User: What chemical problem does this site on the Pseudomonas MarR-family transcriptional regulator pose for an antibody?

Expert: Its helices, strands and loops mix acidic, basic and small nonpolar side chains, so a binder must replace the water around charged groups without bringing like charges together. All structures and binding effects here are computed, not measured.

User: These are the sequences, numbered sequentially along each chain rather than by an antibody scheme.

Target: MEAFFFGYQAFTAKADEMLERRGLSRVHQRIVFFIGRYPDLSVKELLDRLGVSKQALNMPLRQLTEMGLVQGVASPTDKRKRLLCLTPDGTSLEESLRREQVKLLQKAFAQAGEAAVDGWMAVNRALGDSRQA

Starting Fv: VH: DVQLQESGPSLVKPSQTLSLTCSVTGDSDDVAFSSWIRKFPGNRLEYMGYVLSDGRTYYNPSLKSRISITRDTSKNQYYLDLNSVTTEDTATYYCANIALDYWGQGTLVTVSA VL: DIVLTQSPATLSVTPGNSVSLSCRASQSVSNNLHWYQQKSHESPRLLIKYVKTLMSGIPSRFSGSGSGTDFTLSINSVETEDFGMYFCQQWYRYNATFGGGTKLEIK

Computed backbone of the complex, before any changes:
């Protein structure tokens, strides 16, 4: 349990620092991650993937939009439907955050060795499957 | 400070592949690189596309059958390949970050028989 | 595809006078319109983001206005270093496009 806690804390530390410099938090990172990964995502689809209430999403999403990191666009197939996409600034932020987290993992993987990485992957898959939504 | 520099051939024959490299120095955790833009002789600018560190790409629809943008994170470089070039591909090619506020100096590529 | 039409194509001005450069989009780009300057033998330089946000180090004589489809770059009291090409650029969705440019020249 202690190793899992400190591992998570280390994994998030640089990204949290980068977010704090912009007045943002982990919820903002998760929002830009999903919008970037799933182009043309509706607000409803974003809620489903985040697993949060609309009330919990509204302010962070508005903040990202006002900062010019996220934009809403009309659906090409249904003009009443609003879809979400990242702006270039939002894409740059999401890329920078993910890149730093990947750097940390790659360093840890190299230090721990292939067998430890395989075990870590297996454990994390098992945990993820138990949470399947 | 972040600096970008394009390199590659200045002359390419029609039907060949144009291949360019962008080298990035002064790496910053705040800046995401990997865009290519070109400027044609008539001063028309065209956004070509980008690649992200996880392999996701965006390509201008007008180029998508011919363009490939890739990266080598270990060398802090990324690459443009444009297949089956014609004289219409003669342009100055720039690399830039995704937000387009850091640009390389540009390299002129002439496509000529 | 969103077409950006810049006018005039060439604008001649005596230093000290003020000018306005127009950019018109074929459909609304909301506030996702940006302005670049490019001088001879130089790379494009971002002047203004999101219609009116001036980039760091850009003189206050530059300003932007407009919304939706009609946008303006204004230069108050043009200086000799301001001559060159000016481009508007939009990125409303994934397909970024540039305007054809306005050449700002002396006289």
């Amino acid at each position: 349990m202690e190793a899992f806690f400190f591992g998570y804390q280390a994994f998030t530390a640089k990204a949290d620092e980068m977010l704090e410099r912009r007045g943002l938090s982990r919820v903002h990172q998760r929002i830009v991650f999903f919008i970037g990964r799933y182009p043309d995502l509706s607000v409803k689809e974003l809620l489903d993937r985040l697993g949060v209430s609309k009330q919990a999403l509204n302010m962070p999403l508005r903040q990202l939009t006002e900062m010019g990191l996220v934009q809403g666009v009309a659906s090409p197939t249904d003009k009443r439907k609003r879809l979400l996409c990242l702006t270039p600034d939002g894409t740059s932020l999401e890329e920078s955050l993910r890149r730093e987290q990947v750097k940390l993992l790659q360093k840890a993987f190299a230090q721990a060795g292939e067998a430890a990485v395989d075990g870590w992957m297996a454990v994390n898959r098992a945990l993820g499957d138990s949470r399947q939504a | 400070d972040v600096q970008l520099q394009e390199s590659g051939p200045s002359l390419v024959k029609p039907s060949q592949t144009l291949s360019l490299t962008c080298s990035v120095t002064g790496d910053s955790d705040d800046v995401a690189f990997s865009s290519w833009i070109r400027k044609f002789p008539g001063n028309r600018l065209e956004y070509m596309g980008y690649v992200l560190s996880d392999g996701r790409t965006y390509y201008n629809p007008s180029l998508k059958s011919r363009i490939s943008i890739t990266r080598d994170t270990s060398k802090n470089q990324y690459y443009l390949d444009l297949n089956s070039v014609t004289t219409e591909d003669t342009a100055t090619y720039y690399c830039a970050n995704i937000a387009l506020d850091y640009w390389g100096q540009g390299t002129l590529v002439t496509v000529s028989a | 595809d969103i077409v950006l039409t810049q006018s005039p194509a060439t604008l001649s001005v005596t230093p000290g006078n003020s000018v306005s450069l127009s950019c018109r989009a074929s459909q609304s780009v909301s506030n996702n319109l940006h302005w670049y300057q490019q001088k001879s033998h130089e790379s494009p330089r971002l002047l203004i983001k999101y219609v009116k946000t001036l980039m760091s180090g850009i003189p206050s004589r530059f300003s932007g206005s407009g919304s939706g489809t009609d946008f303006t770059l204004s230069i108050n009291s043009v200086e000799t270093e301001d001559f060159g090409m000016y481009f508007c650029q939009q990125w409303y969705r994934y397909n970024a496009t540039f305007g054809g440019g306005t050449k700002l020249e002396i006289k």

Heavy-chain D30 forms salt bridges with target R21 and R22. Heavy-chain R56 hydrogen-bonds to the target's G36 backbone and pairs with E94, though near R98. Following D30W and R56Q, how does binding compare with the start?

Expert: It is predicted to be worse, so the start remains the working design. W30 rests against target R22 and L93, while Q56 only grazes G36 and R37. Losing charge pairs probably hurts, but neither swap can be singled out.

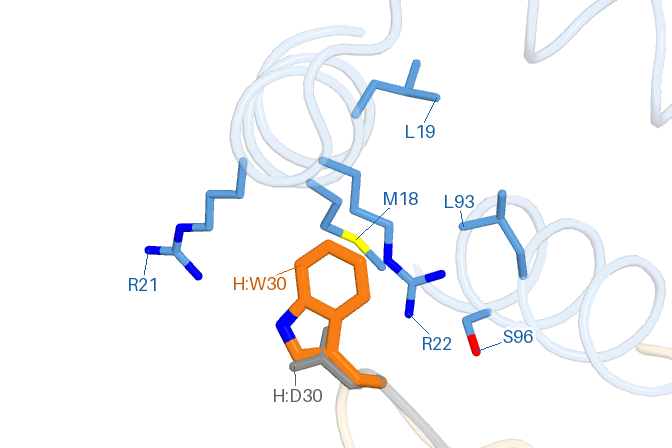
Heavy-chain D30W near target R21, R22 and L93, with the old side chain gray, the new orange and target residues blue. These views use one predicted model apiece and draw its polar contacts as dashes; the text follows the consensus of the predictions, so the two can differ.

User: Does heavy-chain R56H alone, replacing that same arginine, do anything to binding?

Expert: Yes, predicted binding weakens greatly, and no reliable pose emerges. Histidine, like glutamine, may lack the reach and steady positive charge this spot favors.

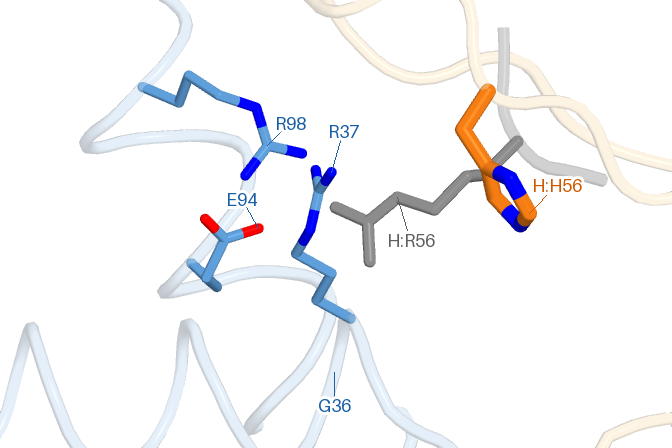
Heavy-chain R56H near target G36, R37, E94 and R98.

User: Light-chain R93, in CDR-L3, pairs with target D40 and lies against V73. How does R93G fare?

Expert: It fares better in the predictions and becomes the working design. G93 makes a backbone hydrogen bond to target Q71, and light-chain Y92 gains one to the A74 backbone. Glycine probably lets the loop settle against the target's strand, outweighing the lost salt bridge.

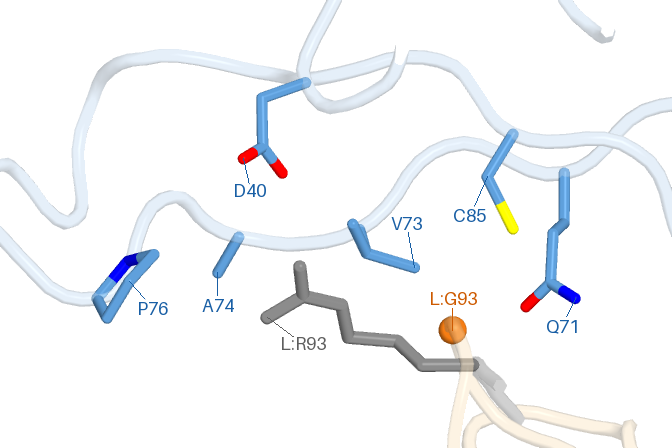
Light-chain R93G near target D40, Q71, V73 and A74.

User: Heavy-chain D29 contacts target K14, R21 and R99; heavy-chain L52 touches T91 and E95; light-chain Y94 meets P39, D40 and C85. How does binding compare after D29W, L52H and Y94H?

Expert: It is predicted to be far worse. H94 still reaches target D40 and C85, but W29 and H52 make only glancing contact. Heavy-chain D29, D54 and R56 all lose their salt bridges, a plausible cost of the combination.

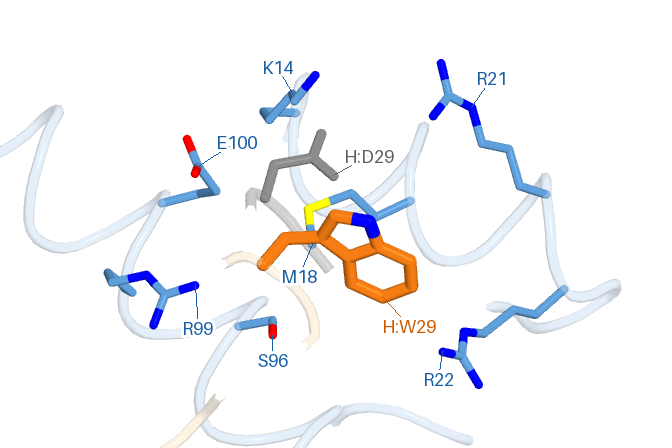
Heavy-chain D29W near target K14, R21, S96 and R99.

User: Heavy-chain Y50 leans on target T91, and light-chain N32 hydrogen-bonds to target Q71. Do Y50R and N32D together affect binding?

Expert: Yes, they sharply weaken predicted binding. With no dependable pose, contacts cannot explain why, though both put charge where neutral groups met the target.

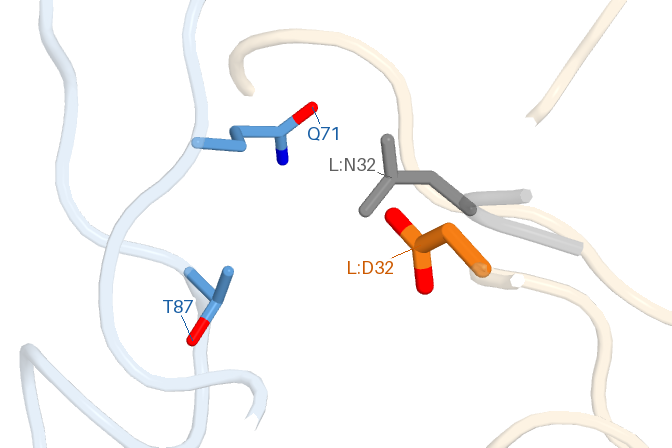
Light-chain N32D near target Q71 and T87.

User: Heavy-chain A32 touches target S92 and E95, heavy-chain S53 hydrogen-bonds to E95 and R98, and light-chain G93 bonds to Q71. How does a design with A32P, S53D and G93R fare?

Expert: Far worse, by prediction. P32 still touches target E95. D53 pairs with R99 but brings negative charge beside E95, while R93 regains D40 and gives up the Q71 bond. Repulsion and the reversal of an earlier gain may both contribute.

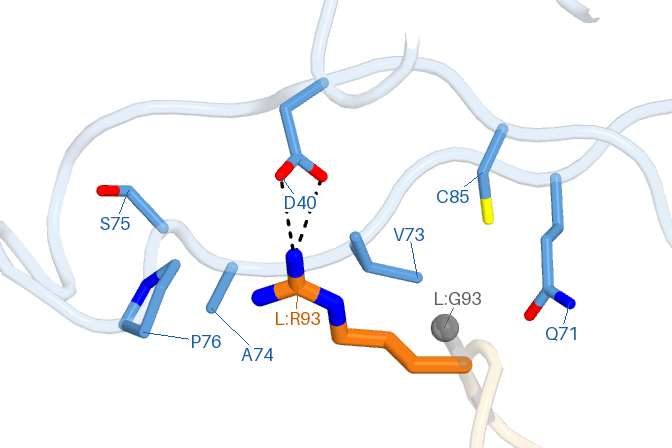
Light-chain G93R near target D40, Q71, V73 and P76.

User: Light-chain Y92 covers target V73 and bonds to the A74 backbone. Following Y92S, how does binding compare?

Expert: It is expected to be worse. Serine makes no lasting contact, and light-chain W91 and Y50 lose their bonds to target Q71 and G68. The ring probably steadies its neighbors as well as covering the valine.

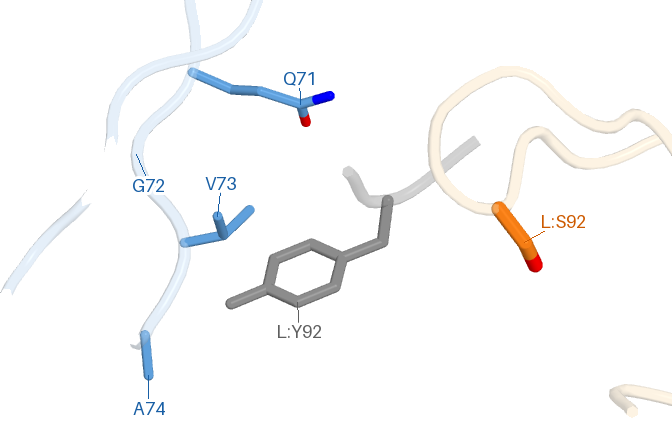
Light-chain Y92S near target Q71, V73 and A74.

User: Heavy-chain A99, in CDR-H3, just brushes target P88 and D89. Does A99S change binding at all?

Expert: Not really: it is predicted to be neutral and is not kept. Serine hydrogen-bonds to target D89, perhaps only repaying the cost of displacing water.

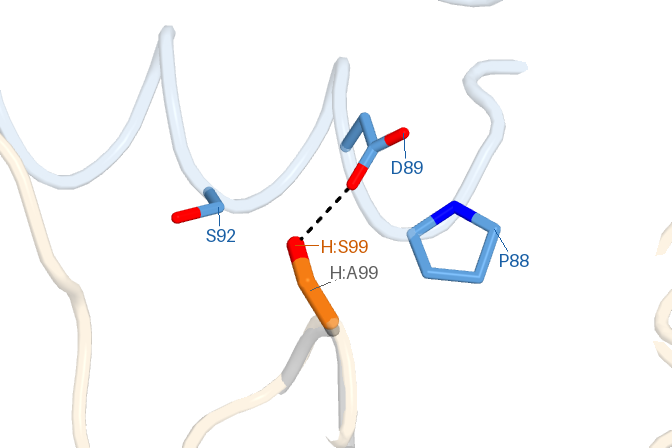
Heavy-chain A99S near target P88, D89 and S92.

User: How does A99S fare alongside heavy-chain T57A and light-chain N32Q? T57 has no persistent target contact, and N32 bonds to target Q71.

Expert: The design fares better computationally, and all three swaps are kept. S99 again bonds to target D89, Q32 lies against Q71, and A57 makes no stable contact. Since A99S alone is neutral, the gain probably needs at least one other swap, but the contacts don't explain it.

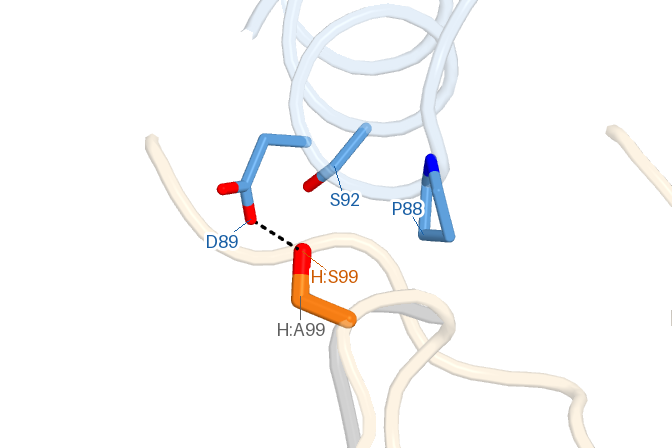
Heavy-chain A99S, from the combined design, near target P88, D89 and S92.

User: Heavy-chain F33 has no lasting target contact. Light-chain Y50 hydrogen-bonds to target D89 and the G68 backbone. How does binding compare following F33S and Y50N?

Expert: It is predicted to be better, and this becomes the working design. S33 bonds to target E95, while N50 only skims M67, G68 and D89. The pose shifts: heavy-chain R56 gains a bond to the target's R37 backbone, while heavy-chain D29 and D30 lose salt bridges to K14 and R21. Smaller side chains may allow a better seating, though the credit cannot be divided.

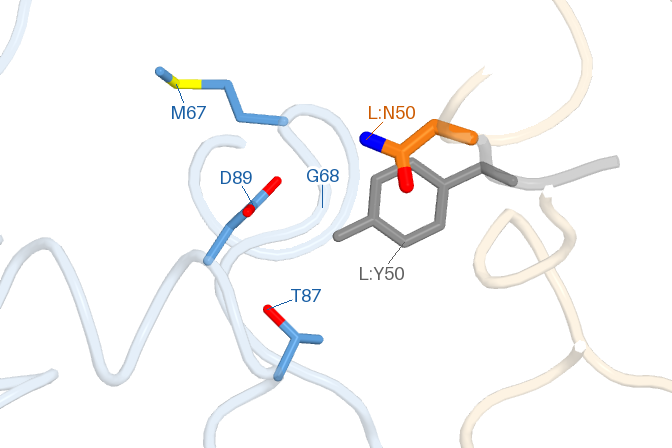
Light-chain Y50N near target M67, G68 and D89.

User: Light-chain Y94 now bonds to target D40, through both its backbone and side chain, and touches C85. Does Y94W affect binding?

Expert: Yes, it weakens predicted binding. Tryptophan keeps target C85 but loses D40, and heavy-chain R56 lets go of R37. Tyrosine probably suits this spot by holding a hydroxyl within reach of the aspartate.

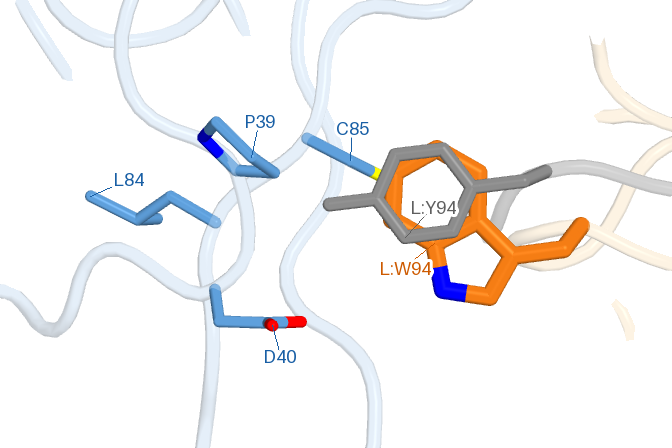
Light-chain Y94W near target P39, D40 and C85.

User: Heavy-chain L52 now only grazes target T91 and E95. How does L52K fare?

Expert: About equally in the predictions, so leucine stays. Lysine bonds to the target's G36 backbone and touches T91, but light-chain Y94 loses its bond to the D40 side chain. Gains and losses may cancel.

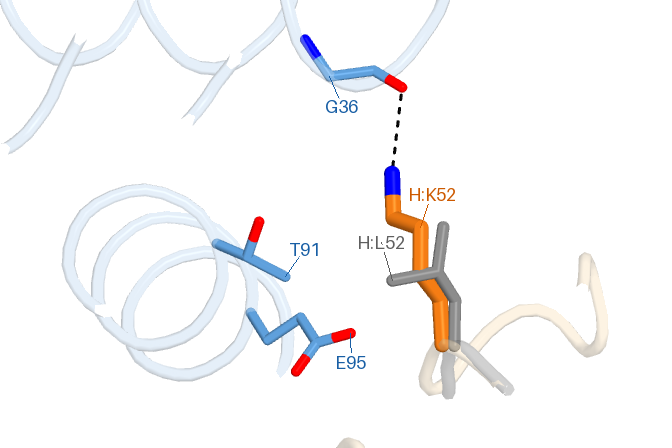
Heavy-chain L52K near target G36, T91 and E95.

User: Heavy-chain S99 bonds to target D89. Following S99R, how does binding compare?

Expert: Predicted binding is comparable, and serine stays. Arginine lies along target P88, D89 and S92 and hydrogen-bonds to S92, but forms no salt bridge. The position seems tolerant of quite different side chains.

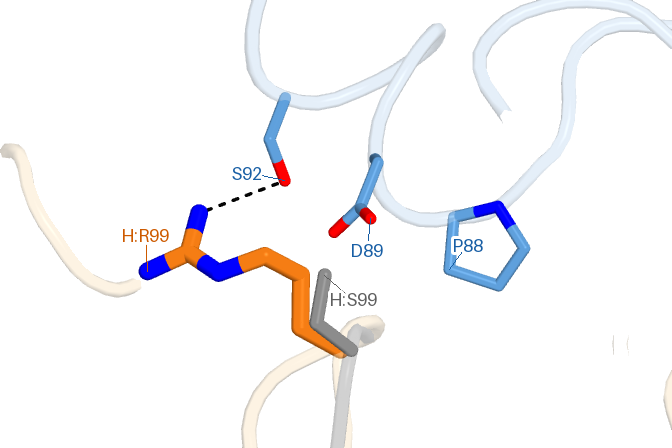
Heavy-chain S99R near target P88, D89 and S92.

User: Heavy-chain S33 bonds to target E95, heavy-chain Y58 brushes P39, and light-chain Y94 holds D40 and C85. Do S33R, Y58R and Y94S together alter binding?

Expert: Yes, predicted binding weakens greatly. R33 pairs with target E95 but comes close to R99, and neither R58 nor S94 holds a contact. Heavy-chain R56 loses target R37 and nears R98. Crowded positive charge and the missing tyrosine contacts are plausible causes.

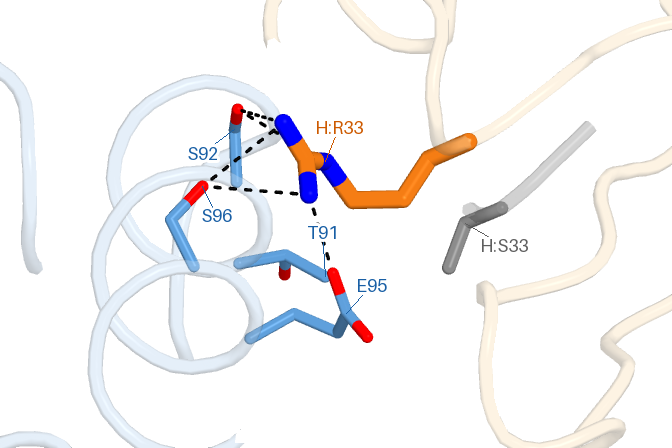
Heavy-chain S33R near target S92, E95 and S96.

User: Which design is best overall?

Expert: The one carrying heavy-chain F33S, T57A and A99S with light-chain N32Q, Y50N and R93G. It is predicted to bind far better than the start, with a confidently modelled interface.

Its sequence: VH: DVQLQESGPSLVKPSQTLSLTCSVTGDSDDVASSSWIRKFPGNRLEYMGYVLSDGRAYYNPSLKSRISITRDTSKNQYYLDLNSVTTEDTATYYCANISLDYWGQGTLVTVSA VL: DIVLTQSPATLSVTPGNSVSLSCRASQSVSNQLHWYQQKSHESPRLLIKNVKTLMSGIPSRFSGSGSGTDFTLSINSVETEDFGMYFCQQWYGYNATFGGGTKLEIK

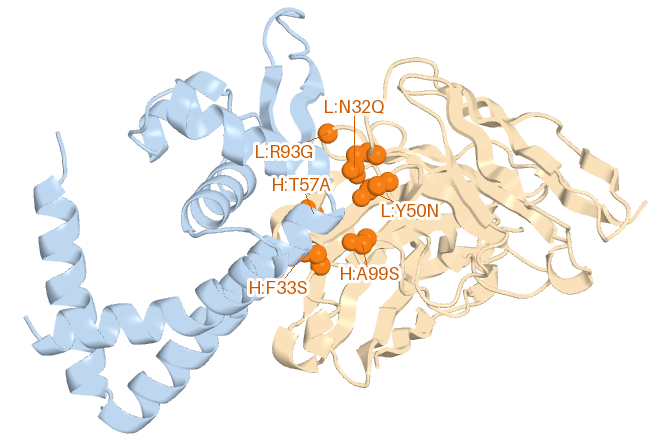
The whole final complex, target pale blue and binder pale orange, with side chains that differ from the start as orange spheres.

User: What does this target want from a binder?

Expert: Along the target's strand from Q71 to A74, the predictions favor backbone hydrogen bonds from CDR-L3, with glycine at light-chain 93 and tyrosine at 92. Light-chain Y94 supplies a hydroxyl for target D40 and a ring for C85. Light-chain W91 and heavy-chain I98 give nonpolar cover to target P88, and light-chain K49 pairs with D89.

On the heavy chain, they favor arginine at 56, reaching the target's G36 and R37 backbone. The best design also has serines at 33 and 53 for target E95 and aspartate at 29 for R99 and K103, although these are never varied alone. Heavy-chain 52 and 99 appear more forgiving.

The predictions argue against shortening heavy-chain R56, replacing light-chain Y92 or Y94, or restoring light-chain R93. More tentatively, they disfavor added charge near target E95, R98 and R99, where a new salt bridge can come with a like-charged neighbor.